# Fitting an antibody to a mixed surface on RecX

This site on the bacterial regulatory protein RecX posed an awkward chemical problem: charged and polar side chains sat beside greasy ones on a mostly helical surface. An antibody Fv had to cover the hydrophobic parts without stranding polar groups away from water. The structures and binding effects below may be plausible, but all were computed and none measured.

Target sequence: MARIMELGYLDDAEYTLRRARLLAERGYGDFSIESSLEGLGLPAQMIYDALMKIREEFAEENRIAMLMEKRDGTNRQKMIRFLAGRGFPFDKILNVMGGDD

Starting Fv: VH: QVQLVQSGAEVKKPGSSVKVSCKASGGSFNKDFIGWVRQAPGQGLEWVGSVFPYVNLANYARKFQGRVTITADKSSNIAYMELTSLRFEDTAVYYCARETEYFNPETGGYSFSGLAVWGQGTTVTVSS VL: QSALTQPPSASGSPGQSVTISCTGTYNDVRYFDYLSWYQQHAGKVPKLMIFEVNKRPSGVPDRFSGSKSGNTASLTVSGLQAEDEADYYCSSLAGGNDDWVFGGGTKLTVL

Predicted structure:
């Protein structure tokens, strides 16, 4: 019983991390990744641990920058709408988009 | 419950300027998009531009680029639209309207509602 | 010329369904994700009926629905009622020379 439950927990943790990494690579923010993993019924601690690791591998600011490069020339208000819909916090969006003109 | 109240009607001469105000009551502008839309007599709706008050970021319809300035004052919850070098064809009702963000639990991101809240409109008449 | 084309008029009898089209001149369908529909009765301010193609704000009857296919969006009014007689406008980031545009409007007449 305990050994089977241990193996099931480890399988879920590995799945959670792999899923989070895939979504981050697709350009989703941590809010969206968290919501997706919660929708699968995964434990909150596994989600938290996965997001901590993914931030180290591919910080949200870098995901935002990647998406902005793909959409160069896009209206700034359209960019804010797009990135917010991807689950990025407004403060990070504006910091990456910010810069004195 | 949130309302948008616009400044009163204006009669202007060609070549002059007009500045229309739009005050939100019952809530803050900060994370909303405020749009400006006009309608000439017997005509359809036409975008003038918009502002994101959080950082006072404005965008203008190409037709108005160079003649319009749209701003917002976060401390007073008032947005402004100023149109310069007025022409007879600028005679219209000018509306402000508010687009709010909402959290979408299916995506975990913010979506936007379209222009859900409208001001009462400000009639601007350009007449010699 | 608007980048969003609507028929100038549409009509139907009470109880019927009517569909109003809104066609963009550009093939980037991502901008249609922000497509909205507005109703305006004579002398009144516009009212949001549909946003993000097919979402209804609270208080809008479910007989109003939206859809899209390619670069054409549609507003469908089922169970047509006399109070539905109004002008209807689509609006989107449909591109072209402007970031945001309205369609030219469709006058819906209830026969």
């Amino acid at each position: 019983m305990a050994r089977i439950m241990e193996l099931g927990y480890l399988d879920d943790a590995e799945y959670t991390l792999r899923r989070a990494r895939l979504l981050a690579e697709r350009g989703y923010g941590d809010f969206s990744i968290e919501s997706s993993l919660e929708g699968l019924g995964l434990p909150a601690q596994m989600i938290y641990d996965a997001l901590m690791k993914i931030r180290e591998e591919f910080a949200e600011e870098n995901r935002i920058a990647m998406l902005m490069e793909k959409r160069d020339g896009t209206n700034r208000q359209k960019m804010i709408r797009f990135l917010a819909g991807r689950g990025f916090p407004f403060d990070k969006i504006l910091n990456v988009m910010g810069g004195d003109d | 419950q949130v309302q948008l109240v616009q400044s009163g009607a204006e009669v202007k001469k060609p070549g002059s300027s007009v500045k229309v105000s739009c005050k939100a009551s019952g809530g803050s502008f900060n994370k909303d998009f405020i749009g400006w839309v006009r309608q000439a007599p017997g005509q359809g709706l036409e975008w003038v531009g918009s502002v994101f008050p959080y950082v006072n970021l404005a965008n203008y319809a190409r037709k108005f680029q160079g003649r319009v300035t749209i701003t917002a004052d976060k401390s007073s919850n008032i947005a402004y639209m100023e149109l310069t070098s007025l022409r007879f064809e600028d005679t219209a009702v000018y509306y402000c309207a508010r687009e709010t963000e909402y959290f979408n639990p299916e995506t975990g991101g913010y979506s936007f509602s379209g222009l859900a809240v409208w001001g009462q409109g400000t009639t601007v008449t350009v007449s010699s | 010329q608007s980048a969003l084309t609507q028929p100038p008029s549409a009509s139907g009898s009470p109880g019927q369904s009517v569909t109003i089209s809104c066609t963009g001149t550009y093939n980037d369908v991502r901008y249609f994700d922000y497509l909205s529909w507005y109703q305006q009765h004579a002398g009144k301010v516009p009212k949001l009926m549909i946003f993000e193609v097919n979402k209804r704000p609270s208080g809008v009857p479910d007989r109003f629905s939206g859809s899209k296919s390619g670069n054409t969006a549609s507003l469908t009014v089922s169970g047509l009622q006399a109070e539905d007689e109004a002008d209807y406008y689509c609006s989107s980031l449909a591109g072209g020379n402007d970031d945001w545009v309205f369609g030219g409007g469709t006058k819906l007449t209830v026969l």

Numbering runs sequentially along each chain, without a standard antibody scheme.

## Round 1: heavy F33→L

For the binder carrying heavy F33→L, predicted association with the target was favored over the starting design, so leucine stayed. In CDR-H1, phenylalanine had packed against target Q77 and R81, which leucine only grazed. Heavy S50 and T107 lost hydrogen bonds, while heavy K31 gained packing on target D91 and L94, and light R30 left the like-charged target R71. That rearrangement may have helped, but the local contacts did not explain the gain.

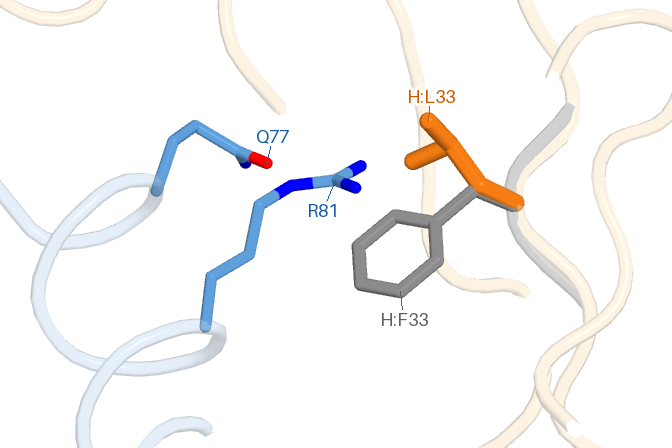
Heavy F33→L by target Q77 and R81, with the old binder laid onto the new pose (old side chain gray, new orange, target residues blue). Dashes in these pictures mark polar contacts in a single prediction; the discussion ignores those that don't recur across predictions.

## Round 2: heavy Y54→K/E99→F

The heavy Y54→K/E99→F variant's predicted grip was far looser than before, and no reliable pose emerged. Y54 in CDR-H2 had rested on target D91 and L94, and E99 in CDR-H3 had formed a salt bridge with target R81. Phenylalanine cannot supply that countercharge, a likely cost, though lysine may have contributed.

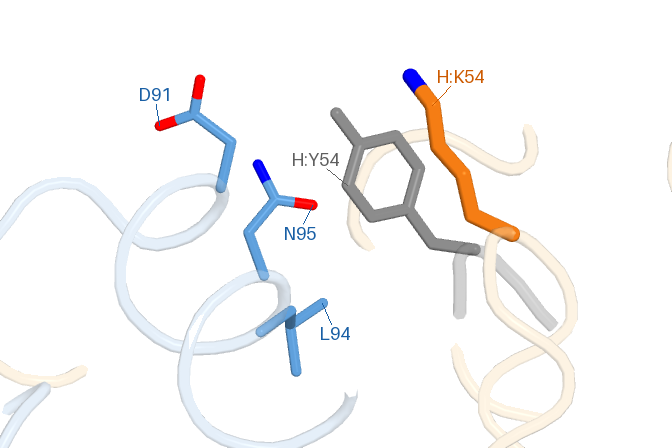
Heavy Y54→K, laid onto the earlier pose, near target D91, L94 and N95.

## Round 3: heavy L33→F/E101→P

Carrying heavy L33→F/E101→P, the binder was predicted to bind better than the best design so far, and both substitutions were kept. The restored ring packed on target Q77, I80 and R81, and heavy S50, N59 and T107 regained hydrogen bonds. In CDR-H3, proline lay against target F90, as glutamate had.

E101→P was now the only difference from the start, so it earned the net predicted gain over that design. Perhaps it stiffened the loop or gave the aromatic ring a less polar neighbor.

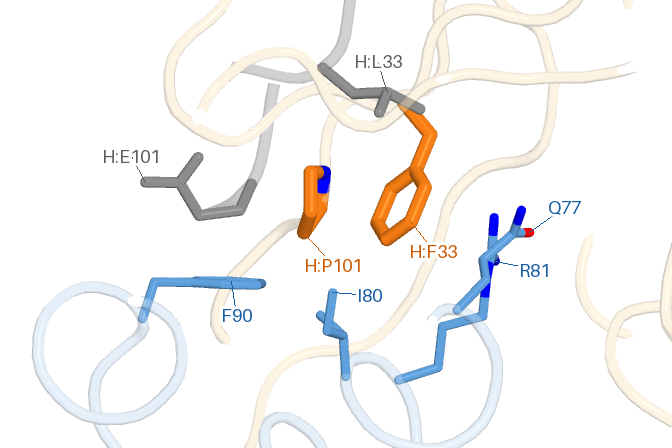
Heavy L33→F/E101→P with target Q77, I80, R81 and F90.

## Round 4: heavy S50→G

With heavy S50→G swapped in, the design ended up a weaker binder in the model. This CDR-H2 serine had hydrogen-bonded to target Q77, whereas glycine made no lasting contact. Heavy F33 also lost target I80 and R81, and heavy N59 lost its bond to target N75, suggesting that the small hydroxyl helped position its neighbors.

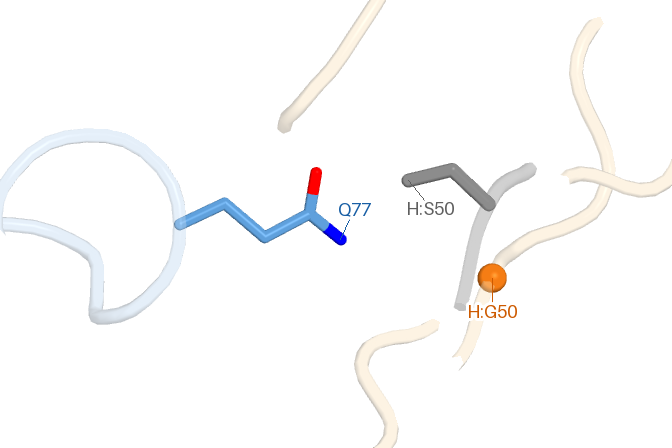
Heavy S50→G beside target Q77.

## Round 5: heavy F112→E/light L93→I

For heavy F112→E/light L93→I, computed association was strongly disfavored relative to the best design so far, and the complex could not be placed with confidence. F112 in CDR-H3 had covered target R81, A84 and F90, while L93 in CDR-L3 leaned on target K78. Putting a carboxylate in that partly greasy spot was probably costly, although isoleucine's different branching could also have mattered.

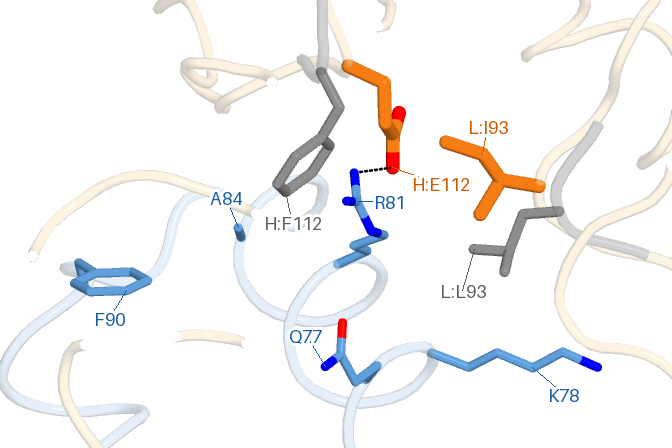
Heavy F112→E/light L93→I with target Q77, K78, R81, A84 and F90.

## Round 6: heavy Y54→V/F103→Y

The heavy Y54→V/F103→Y variant's modelled grip was looser than before. Valine still packed on target L94, and tyrosine in CDR-H3 still packed on target F31. The salt bridge from light D98 to target K78 disappeared, but contacts at the substituted positions offered no clear explanation.

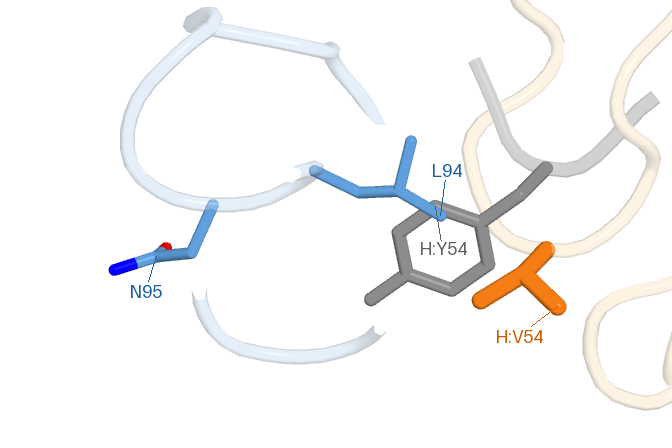
Heavy Y54→V near target L94 and N95.

## Round 7: heavy G108→P/light D98→P

Carrying heavy G108→P/light D98→P, the binder was expected to bind far worse than the best design so far. G108 in CDR-H3 had made a backbone-to-backbone hydrogen bond with target S32. Proline, which has no amide hydrogen, merely packed on target S32 and S35, and heavy P105, E106 and T107 lost their backbone bonds to those serines. In CDR-L3, the other proline gave up the salt bridge to target K78 and just brushed target N75. Either loss could have hurt.

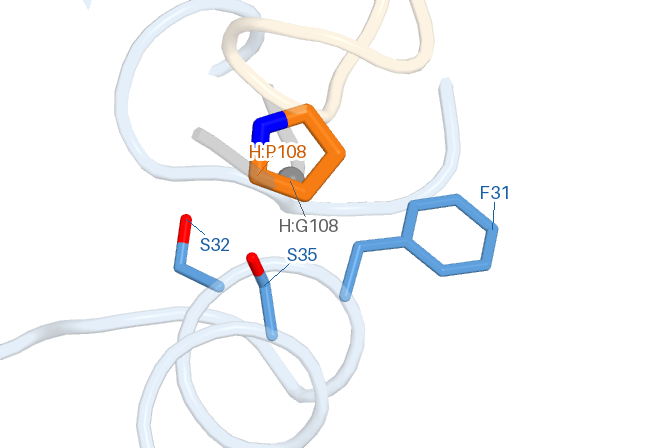
Heavy G108→P with target F31, S32 and S35.

## Round 8: heavy L57→G/G108→A

Swapping in heavy L57→G/G108→A gave a much weaker predicted binder. L57 in CDR-H2 had packed on target R76, and glycine kept no steady contact. Alanine at 108 touched target F31 but lost the backbone bond to target S32. Even a methyl group may have disturbed this loop, though the missing leucine confounded that reading.

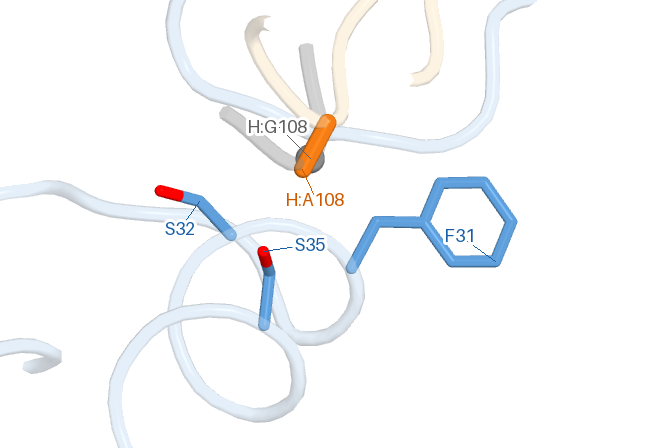
Heavy G108→A with target F31, S32 and S35.

## Round 9: heavy G108→E/G109→P

For heavy G108→E/G109→P, predicted association was heavily disfavored relative to the best design so far, with no trustworthy pose. G108 had bonded to target S32, and G109 had skimmed target A84, G85 and G87. Glycine allows backbone angles and close approaches that other residues resist, and this stretch of CDR-H3 plausibly needed them.

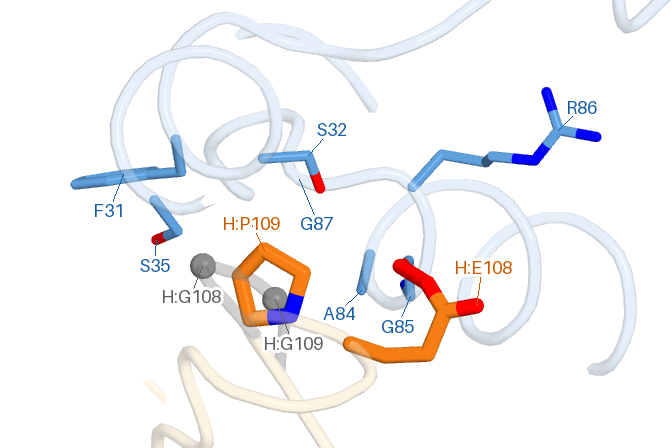
Heavy G108→E/G109→P with target F31, S32, S35, A84, G85, R86 and G87.

## Round 10: heavy L57→P/F103→V

The heavy L57→P/F103→V variant's computed grip was looser than before. Leucine had reached target R76 and phenylalanine target F31, but neither replacement held a contact. Heavy N59 and G108 also lost hydrogen bonds. Shorter side chains apparently fell short in both places, though their costs could not be separated.

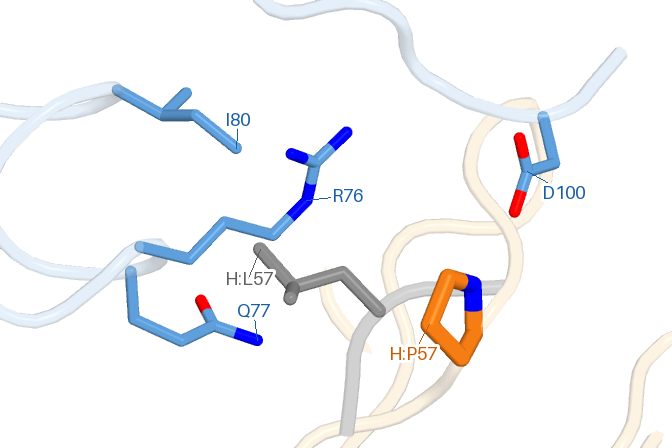
Heavy L57→P near target R76, Q77, I80 and D100.

## Round 11: heavy F103→L/Y110→N

Carrying heavy F103→L/Y110→N, the binder was modelled as binding far worse than the best design so far. Leucine scarcely reached target F31, where phenylalanine had packed. Asparagine at 110 in CDR-H3 kept tyrosine's backbone bond and packing with target A84 but lost target F90. Backbone bonds from heavy P105 and G108 went too, hinting that the rings helped seat the loop.

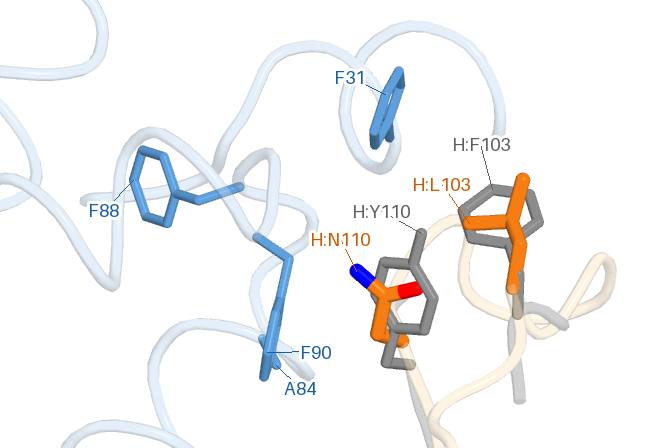
Heavy F103→L/Y110→N with target F31, A84, F88 and F90.

## Round 12: heavy E99→D/light Y34→E

With heavy E99→D/light Y34→E swapped in, the design ended up a stronger predicted binder, and both were carried forward. The shorter aspartate preserved the salt bridge to target R81. In CDR-L1, tyrosine had only packed on that arginine, whereas glutamate formed a salt bridge of its own. A guanidinium group can engage carboxylates from different sides, which may explain the gain, although neither substitution was tested alone.

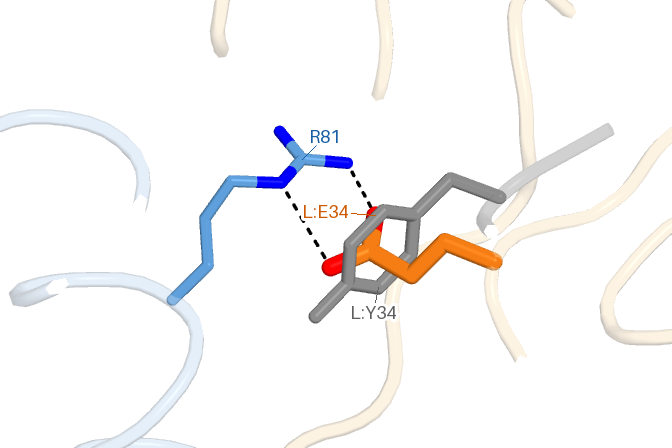
Light Y34→E beside target R81.

## Round 13: heavy K31→W/F112→N

For heavy K31→W/F112→N, modelled association was strongly disfavored relative to the best design so far, and the pose was unresolved. K31 in CDR-H1 had lain against target F90, and F112 against target R81. Tryptophan may have been too bulky, but as in round 5, a polar replacement for F112 accompanied the collapse.

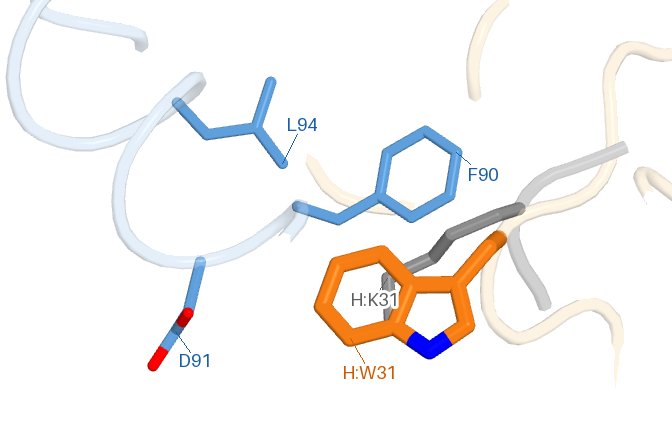
Heavy K31→W near target F90, D91 and L94.

## Round 14: heavy F103→D/light G95→E

The heavy F103→D/light G95→E variant's predicted grip was far looser than before. Aspartate, a poor partner for a phenyl ring, kept only a glancing contact with target F31, and heavy E106 lost its backbone bond to target S35. In CDR-L3, glutamate grazed target K78 just as glycine had, forming no salt bridge despite the opposite charge.

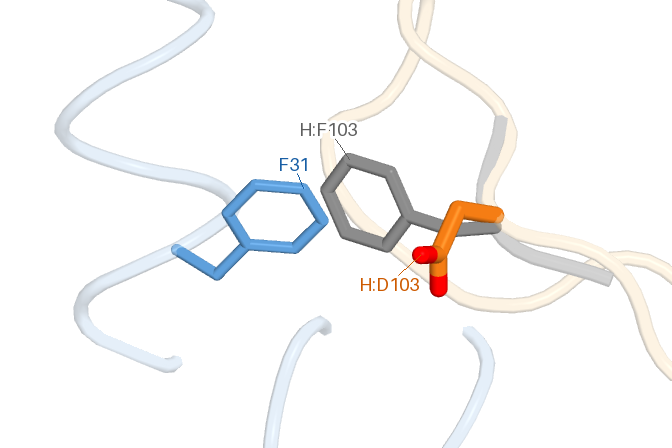
Heavy F103→D beside target F31.

## Round 15: heavy G109→D/light L93→V

Carrying heavy G109→D/light L93→V, the binder was predicted to bind far worse than the best design so far, and no dependable pose was found. G109 had passed close to target A84, G85 and G87, probably leaving little room for aspartate. L93 had packed on target K78 and R81, which the shorter, beta-branched valine may have fitted poorly.

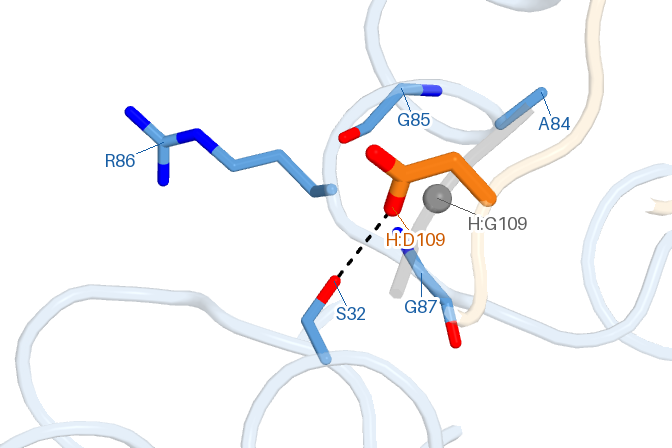
Heavy G109→D with target S32, A84, G85, R86 and G87.

## Round 16: heavy Y110→R/light G95→K

Swapping in heavy Y110→R/light G95→K gave a much weaker binder in the calculation. Arginine kept tyrosine's contacts with target A84 and F90 and added a backbone bond to target G85, but lost target F31. Heavy F103 also left F31, and heavy E106 and G108 lost backbone bonds. Lysine, like glycine, hardly touched target K78. A displaced CDR-H3 seemed the likelier cause, though added positive charge near a basic patch could have contributed.

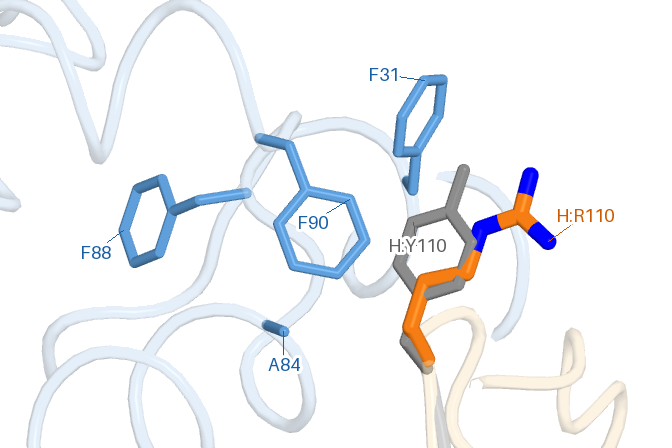
Heavy Y110→R with target F31, A84, F88 and F90.

## What the predictions favored

The best design came from round 12. It carried heavy E99→D/E101→P/light Y34→E, had a confidently modelled interface, and was predicted to bind far better than the start.

Final Fv: VH: QVQLVQSGAEVKKPGSSVKVSCKASGGSFNKDFIGWVRQAPGQGLEWVGSVFPYVNLANYARKFQGRVTITADKSSNIAYMELTSLRFEDTAVYYCARDTPYFNPETGGYSFSGLAVWGQGTTVTVSS VL: QSALTQPPSASGSPGQSVTISCTGTYNDVRYFDELSWYQQHAGKVPKLMIFEVNKRPSGVPDRFSGSKSGNTASLTVSGLQAEDEADYYCSSLAGGNDDWVFGGGTKLTVL

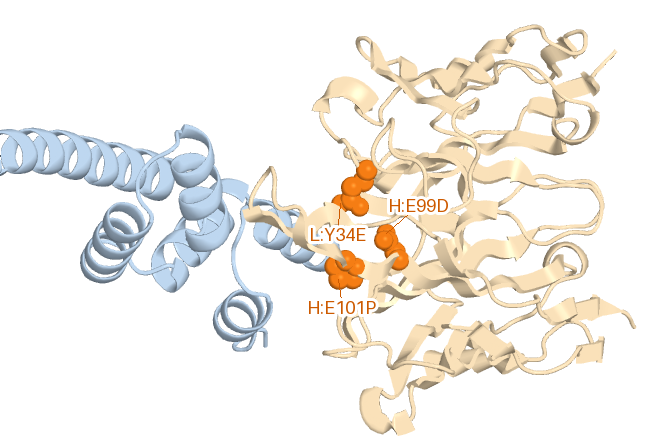
The final complex, with the target pale blue, the binder pale orange and side chains differing from the start as orange spheres.

Most substitutions came in pairs, so most individual preferences remained inferences. Around the target's basic patch, the predictions favored well-placed acids: heavy D99 and light E34 for R81, and light D98 for K78. Heavy F112 and light L93 supplied nonpolar packing alongside. Heavy S50 and N59 offered hydrogen bonds to target Q77 and N75, with heavy F33 and L57 packed nearby.

The target's hydrophobic side suited aromatic rings at heavy 103 and 110 against F31, A84 and F90, proline at heavy 101 against F90, and heavy F52, Y54 and V55 over L94. Glycines at heavy 108 and 109 appeared to let the CDR-H3 backbone meet target S32 and S35.

The predictions argued against replacing those glycines, trading the CDR-H3 rings for small or charged residues, removing the heavy S50 hydroxyl, and giving up the salt bridges to target R81 and K78.